User: The target is ribosome maturation factor RimM from Gammaproteobacteria.

Target sequence: MNKDQQPVVLGKIGASHGVNGWMKITTYTDSVTGIFDYSPWLLNERGQWREVKVLRWRQQGKGVIASLESVDSREQAQILTNCEIGVLQESMQNLPEGDFYWRDLIGCEVTNTNGYNMGKVDQILETGSNDVLMVKANVKDAFGKRERMIPLVMEQFIKNVDLLEKQILVDWDPDF

Starting minibinder sequence: QSFLDRMYKMLKRILYMVLKMLQEVKEAREEGGGEGAEEIEEILEILKEMYQMIIEMMDMVRRMRSQ

Here is the predicted structure of the unmutated complex.
């Protein structure tokens, strides 16, 4: 297997949850649940990647739990603890429009619908629902802002995201 | 129309305060080493509910303005 065909690691199997084979999932995706938008999952067992099927998942408090096909007991789940979860590179290229890794948004220029440059995304504030763009304003911002916090709510506030050009179009008042 | 404009501006101000509170409470959770963790989580949950409600109210007012 050459280096370019290695799965992209998006998370790992955590501790078993309950007695029926459910497992806590540690995710590296932007949202806690984003890893479930990818199919198929691959598990790294002792250096060997194998395909697995997610049967069900749900958010449990701050975390997420999942059940996998053929993992039906606590003992079976415990064998998988700390196995990495990966996806094929081409699965990354098939993300639905509007699904973003928050790291990919950092550095994007933010422009409002009137053409005003609001600044650049510096950070993402995770809220557990819609995340927030933390936009660092330009040094000589015409409205005197040092930063802007813009909710990542598609259609309402976020009108377009262009990851190739690193541009985000927002419906947001620059004086805010 | 003027009433709706004032309402929308008020909702924006409230949204900003809730977002700043979310940022500050999350930072306190990370720095606090677990002290008061249950209370902090309750505050975060309340703030998240407020955040969602404000977004929905802003959308409603926007729709009312556009007929």
């Amino acid at each position: 297997m050459n280096k370019d065909q290695q799965p992209v690691v998006l998370g790992k199997i955590g501790a078993s949850h309950g007695v029926n084979g459910w497992m806590k999932i540690t995710t590296y995706t932007d949202s806690v649940t984003g890893i479930f938008d990818y199919s198929p999952w691959l598990l790294n067992e002792r250096g060997q990647w194998r395909e697995v099927k997610v049967l069900r998942w749900r958010q449990q408090g701050k975390g997420v739990i999942a059940s996998l096909e053929s993992v039906d007991s606590r003992e079976q789940a415990q064998i998988l603890t700390n196995c990495e979860i990966g996806v094929l590179q081409e699965s990354m290229q098939n993300l639905p429009e509007g699904d973003f890794y928050w790291r990919d948004l950092i550095g994007c220029e933010v422009t409002n619908t009137n053409g005003y440059n609001m600044g650049k995304v510096d950070q993402i504030l995770e809220t557990g629902s819609n995340d927030v763009l933390m936009v660092k304003a330009n040094v000589k911002d015409a409205f005197g802002k040092r930063e802007r916090m813009i909710p990542l709510v598609m259609e309402q506030f976020i009108k377009n995201v262009d990851l190739l050009e690193k541009q985000i179009l927002v419906d947001w008042d620059p004086d805010f | 129309q003027s009433f709706l404009d004032r309402m929308y501006k008020m909702l924006k101000r409230i949204l900003y305060m809730v977002l700043k509170m979310l940022q500050e409470v999350k930072e306190a959770r990370e720095e606090g080493g677990g002290e008061g963790a249950e209370e902090i989580e309750e505050i975060l949950e309340i703030l998240k509910e407020m955040y969602q409600m404000i977004i929905e109210m802003m959308d409603m007012v926007r729709r009312m303005r556009s007929q």

None of the binders here has been made or assayed, so all structures and effects on binding are predictions.

What happens when the binder takes R13V, E41W, Q52L and I55Q together?

Reply: This mutant ranks worse than the starting design, which remains the parent. In the parent, binder Ile55 on helix 2 rests against the target's Val153 and Phe157, while binder Arg13 and Gln52 only graze the target and Glu41 has no lasting contact. The mutant cannot be placed reliably. A polar glutamine facing that hydrophobic patch is a plausible cost, though none of the mutations is isolated.

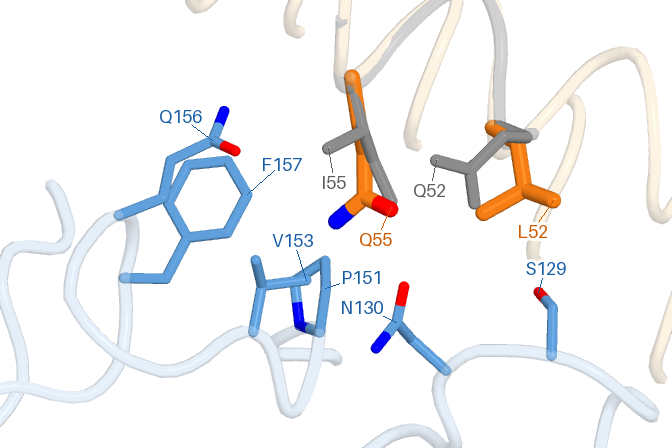
I55Q and Q52L are laid onto the parent's pose near target Asn130, Val153 and Phe157, with old side chains gray, new ones orange and target residues blue. In every panel, a dashed line is a polar contact in that particular model; the discussion ignores those that don't recur across predictions.

User: What about D59Q alone?

Reply: It is computed to be unfavorable. Binder Asp59, on helix 2, lies against target Gln156, and with glutamine there the model finds no convincing arrangement of the complex. The mutation removes a charge and lengthens the side chain, but the contacts do not show why that matters.

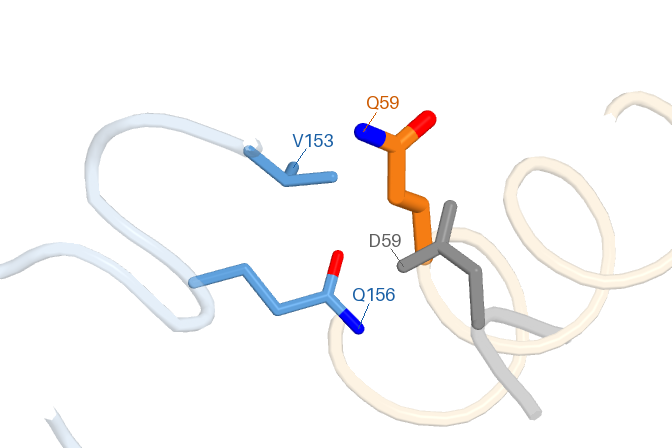
D59Q is shown beside target Val153 and Gln156.

User: How does the combination L19Y, E41Y, Y51N and I55N fare?

Reply: It is less likely to bind, by the model. In the parent, binder Leu19 sits on target Val132 and Met149. Binder Tyr51 fits against target Thr127, Asn130 and Pro151 and hydrogen-bonds to the backbone of Asn130 and Asp131. The mutant's placement is uncertain, but small, polar asparagines at 51 and 55 probably give up much of the buried surface, and tyrosine may crowd position 19.

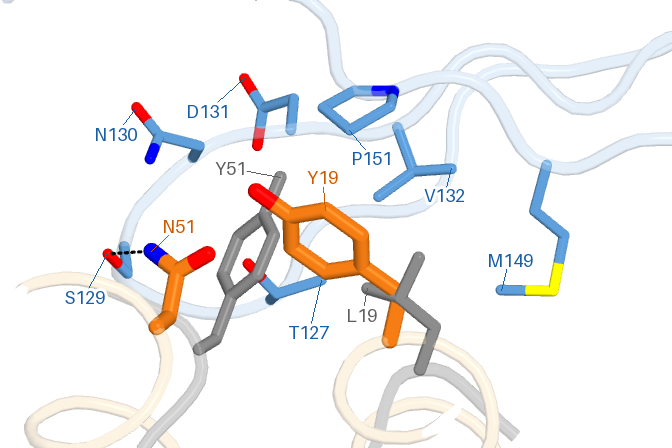
Y51N and L19Y appear with target Asn130, Asp131, Val132, Met149 and Pro151.

User: And K12Y, L22S, Q23Y and M58V?

Reply: The calculation disfavors this set. The parent's Lys12 forms a salt bridge with target Asp173, its Gln23 touches target Leu125, and its Met58 reaches target Phe157. Tyrosine cannot keep the salt bridge, and valine may be too short to replace methionine. These are inferences, since the mutant has no dependable pose.

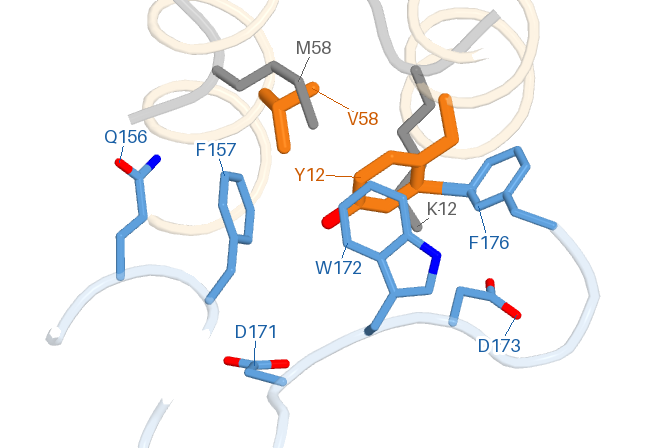
K12Y and M58V are drawn with target Phe157, Asp173 and Phe176.

User: What does Q23R do?

Reply: Q23R ranks better, and this mutant becomes the parent. Binder Gln23, on helix 1, leans on target Leu125. Arginine keeps that contact, extends to target Met134 and forms a salt bridge with target Glu147, which loses its pairing with binder Lys20. A long side chain with a charged tip seems to suit this spot, where hydrophobic residues border an acidic one.

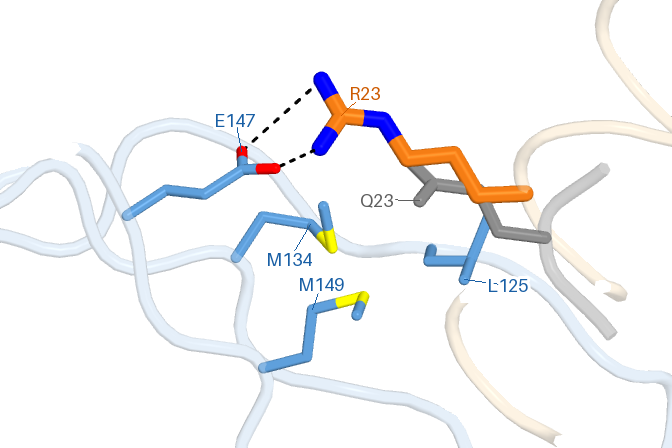
Q23R is shown among target Leu125, Met134, Glu147 and Met149.

User: On that parent, what comes of Y16I, L22S, R23H and K26N?

Reply: The mutant ranks lower. In the parent, binder Tyr16 covers target Met149 and Phe176, and binder Lys26 meets target Leu125 while hydrogen-bonding to the backbone of Glu126. No trustworthy pose emerges for the mutant. Shortening these helix 1 side chains may leave them out of reach, and histidine is unlikely to preserve the salt bridge from position 23.

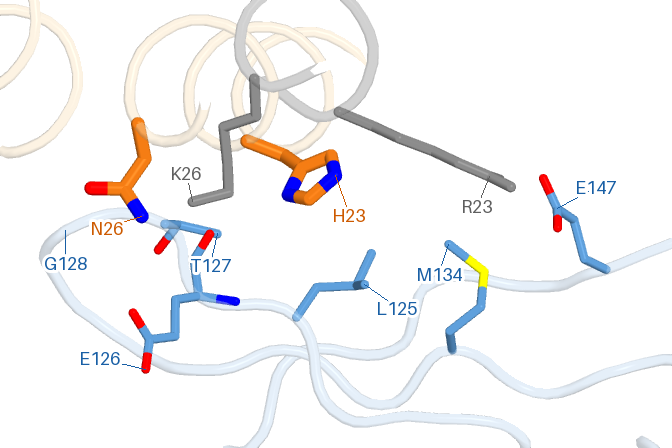
R23H and K26N appear beside target Leu125, Glu126, Met134 and Glu147.

User: How about R13Q?

Reply: It ranks about the same, so the parent keeps Arg13. That helix 1 arginine lies against target Phe176, which glutamine only brushes, while binder Ile55 picks up contact with target Phe157. The arginine's contact appears to contribute little.

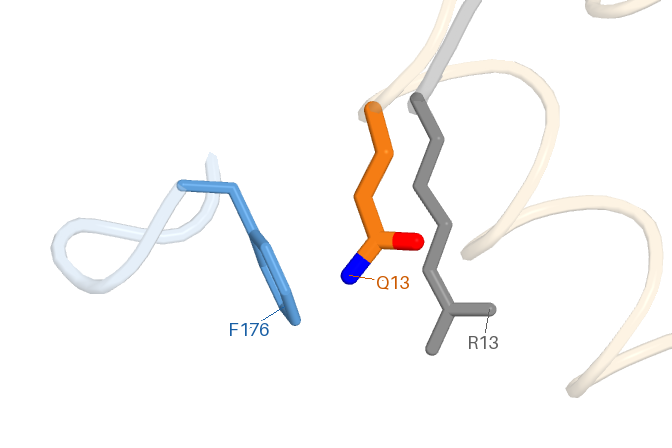
R13Q is drawn next to target Phe176.

User: What is the result of Q52N?

Reply: It is favored by the calculation and joins Q23R in the parent. Binder Gln52, on helix 2, only skims the target loop at Ser129 and Asn130. Asparagine nestles against Ser129 and hydrogen-bonds to both the backbone and side chains of target Thr127 and Asn130. Being one methylene shorter apparently puts the amide where this loop can use it. Binder Leu19 and Ile55 also gain contact with target Pro151, although binder Lys12 loses its hold on target Asp173 and Phe176.

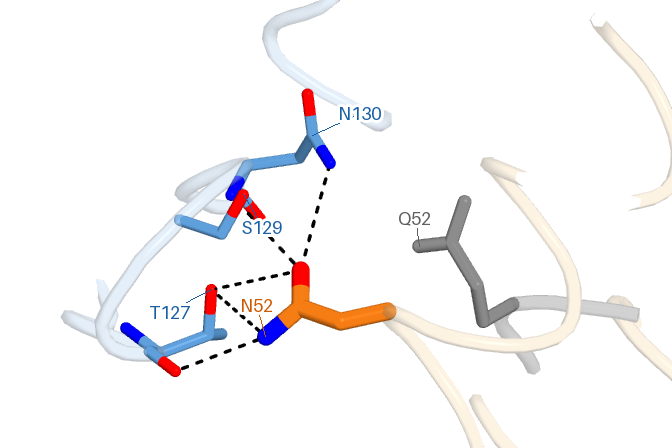
Q52N is shown with target Thr127, Ser129 and Asn130.

User: What about R23L, E41L, Y51I and N52D?

Reply: Together they rank far worse. Isoleucine at binder position 51 hardly reaches target Thr127 and loses the tyrosine's broad packing and backbone hydrogen bonds. Binder Asp52 hydrogen-bonds to target Ser129 and Asn130, but no longer to the loop's backbone, perhaps because aspartate lacks the amide's donor group. Binder Leu23 touches target Leu125, position 41 stays clear of the target, and the binder moves. A looser grip on the loop is the likeliest explanation.

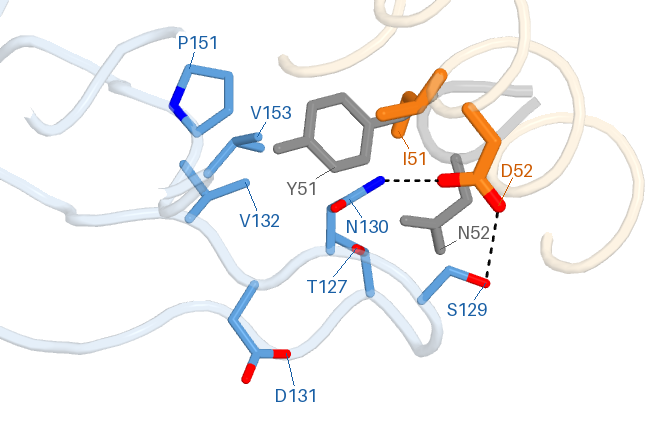
Y51I and N52D appear with target Thr127, Ser129, Asn130 and Asp131.

User: And Y16L by itself?

Reply: By the model, this mutant is less likely to bind. Binder Tyr16, on helix 1, spans target Trp172 and Phe176, whereas leucine reaches only Phe176. Binder Lys12 recovers its salt bridge with target Asp173, but binder Asn52 loses its bond to the backbone of target Asn130. Either the reduced aromatic contact or the change at the loop could be responsible.

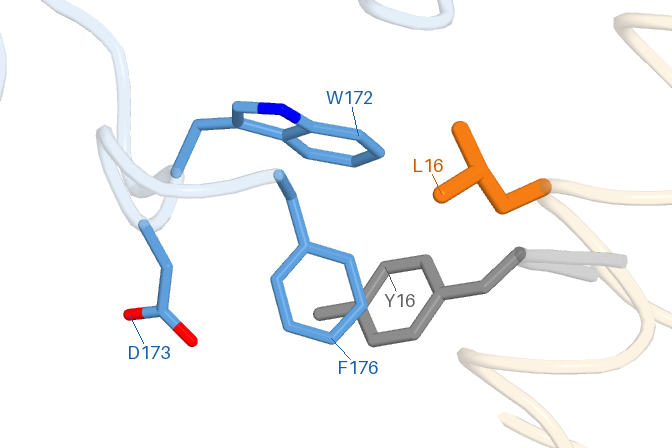
Y16L is drawn beside target Trp172, Asp173 and Phe176.

User: How does I55T do?

Reply: It ranks lower than the parent. Binder Ile55 fits against target Asn130, Pro151 and Val153. Threonine instead touches target Phe157 and makes a backbone hydrogen bond with Gln156. Binder Leu19 also leaves target Pro151, and binder Asn52 again loses its bond to the backbone of target Asn130. A smaller, more polar side chain probably fills this partly hydrophobic site less well.

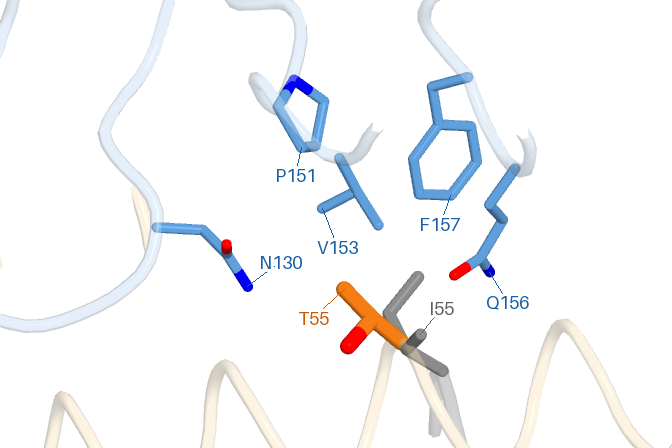
I55T is shown among target Asn130, Pro151, Val153, Gln156 and Phe157.

User: What happens with K12M, R13G, Y16L and K26L?

Reply: This mutant ranks far higher, and all four mutations pass into the parent. Binder Lys12 has no stable contact beforehand, but Met12 lies against target Phe157 and Phe176. Binder Leu26 settles on target Leu125, where lysine only grazes Gln123 and Met134. The pose changes, and binder Leu16 reaches both target Trp172 and Phe176, while position 13 stays off the interface.

A more hydrophobic face on helix 1 plausibly matches these nonpolar target residues better. No single mutation can take the credit, and since Y16L alone is unfavorable, its effect either depends on its neighbors or is outweighed by them.

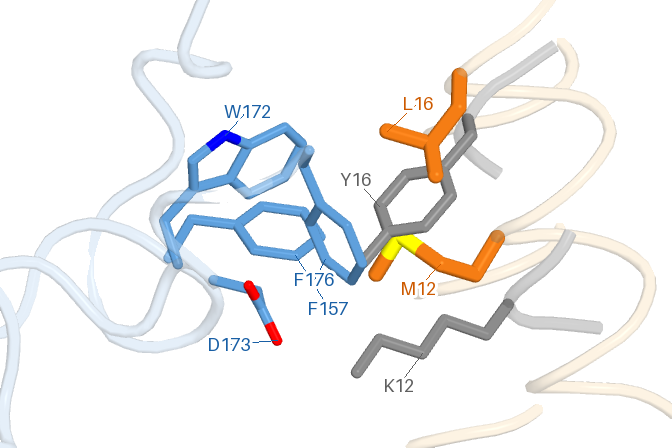
Y16L and K12M appear with target Phe157, Trp172, Asp173 and Phe176.

User: What about L15M, L19V, I55Y and R63V?

Reply: The set is computed to be strongly unfavorable. Binder Leu19 touches target Val132, Met149, Pro151 and Trp172, but valine retains only Val132 and Met149. Binder residue 15 trades target Trp172 for Pro151, and binder Tyr55 lies toward target Gln156 and Phe157, away from Asn130 and Pro151. Position 63 makes no lasting contact either way. As the binder shifts, its Leu16 also leaves target Trp172, so uncovering that ring may be much of the cost.

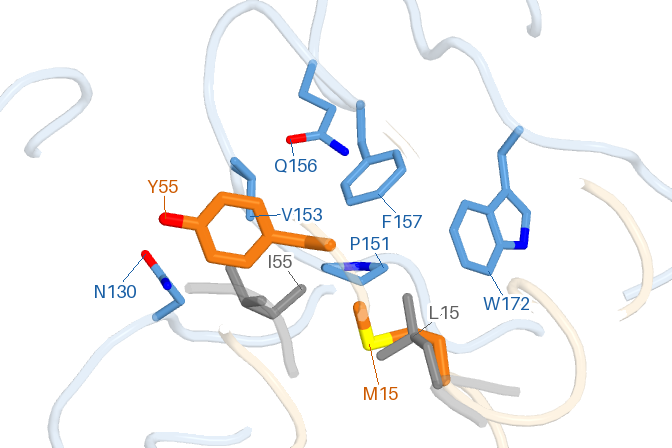
I55Y and L15M are drawn with target Pro151, Val153, Phe157 and Trp172.

User: And L16M, L22T, L26F and Y51W?

Reply: That mutant ranks much worse. Binder Met16 and Phe26 keep the partners the leucines have, and binder Thr22 meets target Thr127. Binder Trp51 still touches target Asn130 and Val132 but lacks the tyrosine's backbone hydrogen bonds and its contact with Pro151. In the altered pose, binder Met12 loses target Phe157 and binder Leu19 loses target Val132. This suggests that an aromatic ring alone is not enough at 51, although the other mutations may contribute.

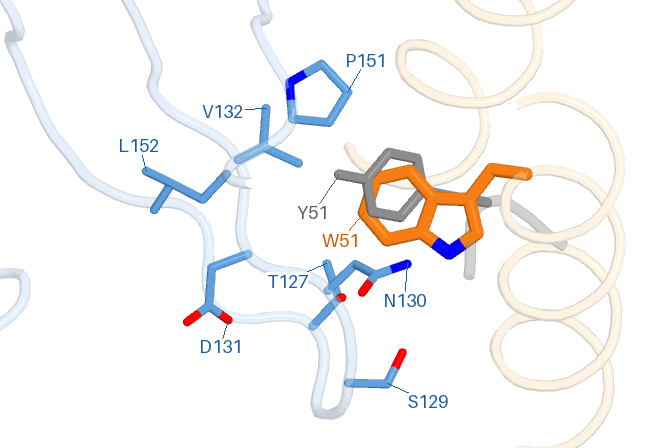
Y51W is shown with target Thr127, Asn130, Asp131, Val132 and Pro151.

User: How do L16M, I55W, E56W and M58H fare?

Reply: They are heavily disfavored by the calculation. The local contacts explain little: binder Met16 and Trp55 keep the earlier partners, with Trp55 adding target Phe157, while binder Trp56 and His58 make little or no contact. The binder is displaced, however. Its Tyr51 and Asn52 lose bonds to the backbone of target Asp131 and Asn130, respectively, and its Leu15 leaves target Trp172. Extra bulk at 55 may push it out of register.

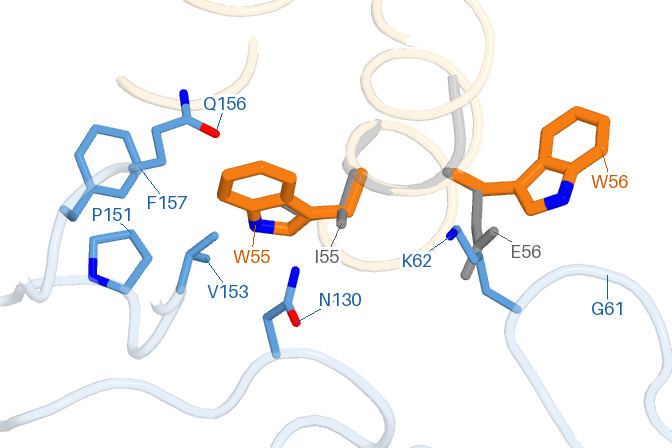
I55W and E56W appear near target Asn130, Pro151, Val153 and Phe157, with the parent laid onto the mutant's pose.

User: What comes of L19K, K48Q, E56R and R62L?

Reply: This mutant is far less likely to bind, by the model. In the parent, binder Leu19 occupies the hydrophobic center of the site, binder Lys48 hydrogen-bonds to the backbone of target Glu126, and binder Arg62 rests on target Gln156. The mutant cannot be positioned with confidence. Burying a lysine's charge at 19 is a likely penalty, possibly compounded by the changes at the edges.

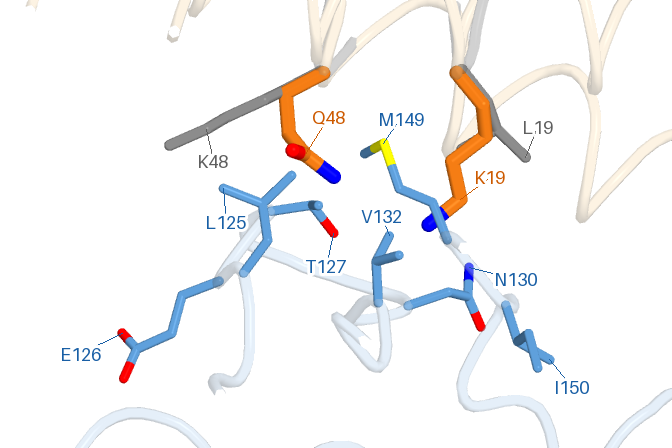
L19K and K48Q are laid onto the parent's pose near target Glu126, Thr127, Val132 and Met149.

User: What does D59Q do on the present parent?

Reply: Its rank is essentially unchanged, and the parent keeps Asp59. That aspartate now only brushes target Gln156, and glutamine likewise skims Val153 and Gln156. The same mutation is unfavorable in the starting design, where the contact is closer, so its effect seems to depend on how the binder sits.

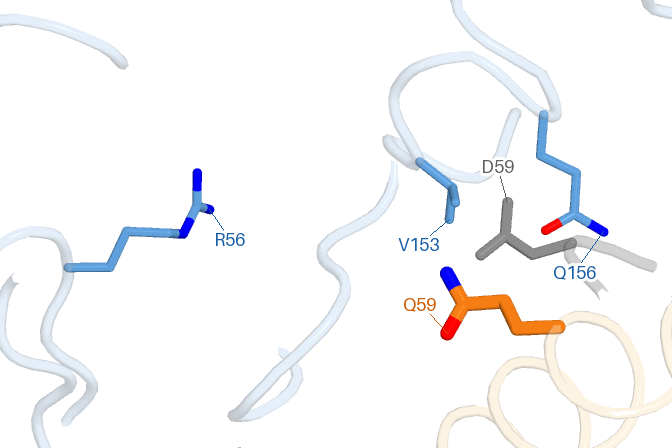
D59Q is drawn with target Arg56, Val153 and Gln156.

User: And M12E, Y51L, M58K and D59K?

Reply: The combination ranks far lower. Binder Glu12 gives up the methionine's contacts with target Phe157 and Phe176, as might be expected of a charge beside aromatic rings. Binder Leu51 scarcely reaches the target loop and has no hydroxyl to bond with its backbone. The new lysines remain peripheral, and the pose shifts. The losses at 12 and 51 are the probable causes, though their shares cannot be separated.

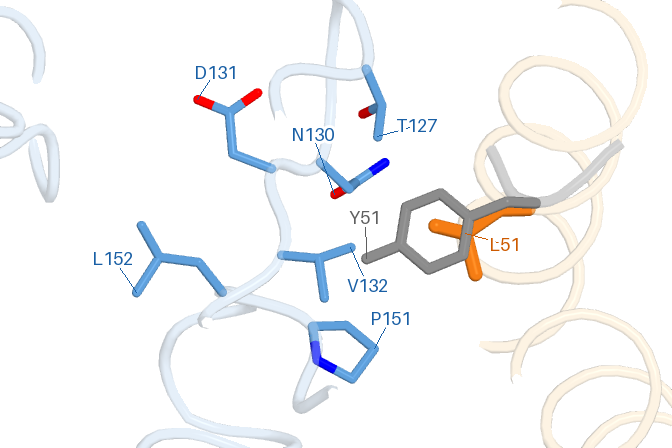
Y51L is shown beside target Thr127, Asn130, Asp131, Val132 and Pro151.

User: Which design is best overall, and what does this target want from a binder?

Reply: The best design carries K12M, R13G, Y16L, Q23R, K26L and Q52N. It ranks far better than the start, and its interface is predicted with confidence.

Final sequence: QSFLDRMYKMLMGILLMVLKMLREVLEAREEGGGEGAEEIEEILEILKEMYNMIIEMMDMVRRMRSQ

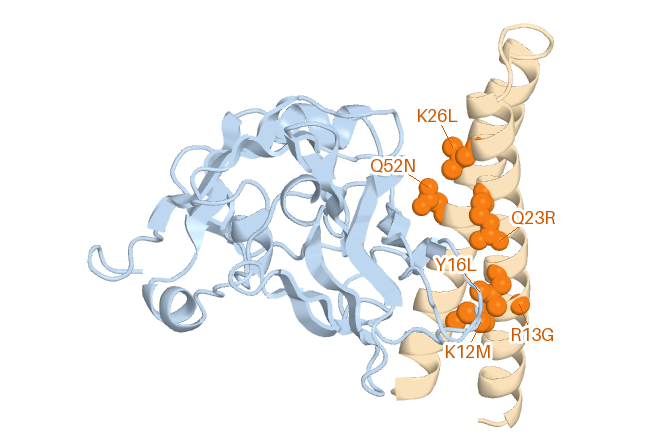
The whole final complex is shown with the target pale blue, the binder pale orange and the side chains that differ from the start as orange spheres.

On helix 1, the predictions favor a face of medium-sized hydrophobic side chains. Binder Met12, Leu15 and Leu16 together cover the target's aromatic Phe157, Trp172 and Phe176. Binder Leu19 sits centrally on target Val132, Met149, Pro151 and Trp172, and binder Leu26 extends the face to target Leu125. A long arginine is favored at 23, where it ends up lying against target Met149.

On helix 2, they favor precise hydrogen bonding to the target loop from Thr127 to Asp131. Binder Tyr51 supplies a ring and a hydroxyl, Asn52 a short amide, and Ile55 compact hydrophobic packing against target Pro151 and Val153. At the rim, binder Lys48 bonds to the backbone of target Glu126, while binder Tyr8 and Arg62 meet target Gln156.

The predictions disfavor threonine at 55. With less certainty, because these mutations come only in groups, they also disfavor replacing binder Tyr51 or Leu19, placing an acid at 12 or 52, and putting an amide or a bulky aromatic at 55.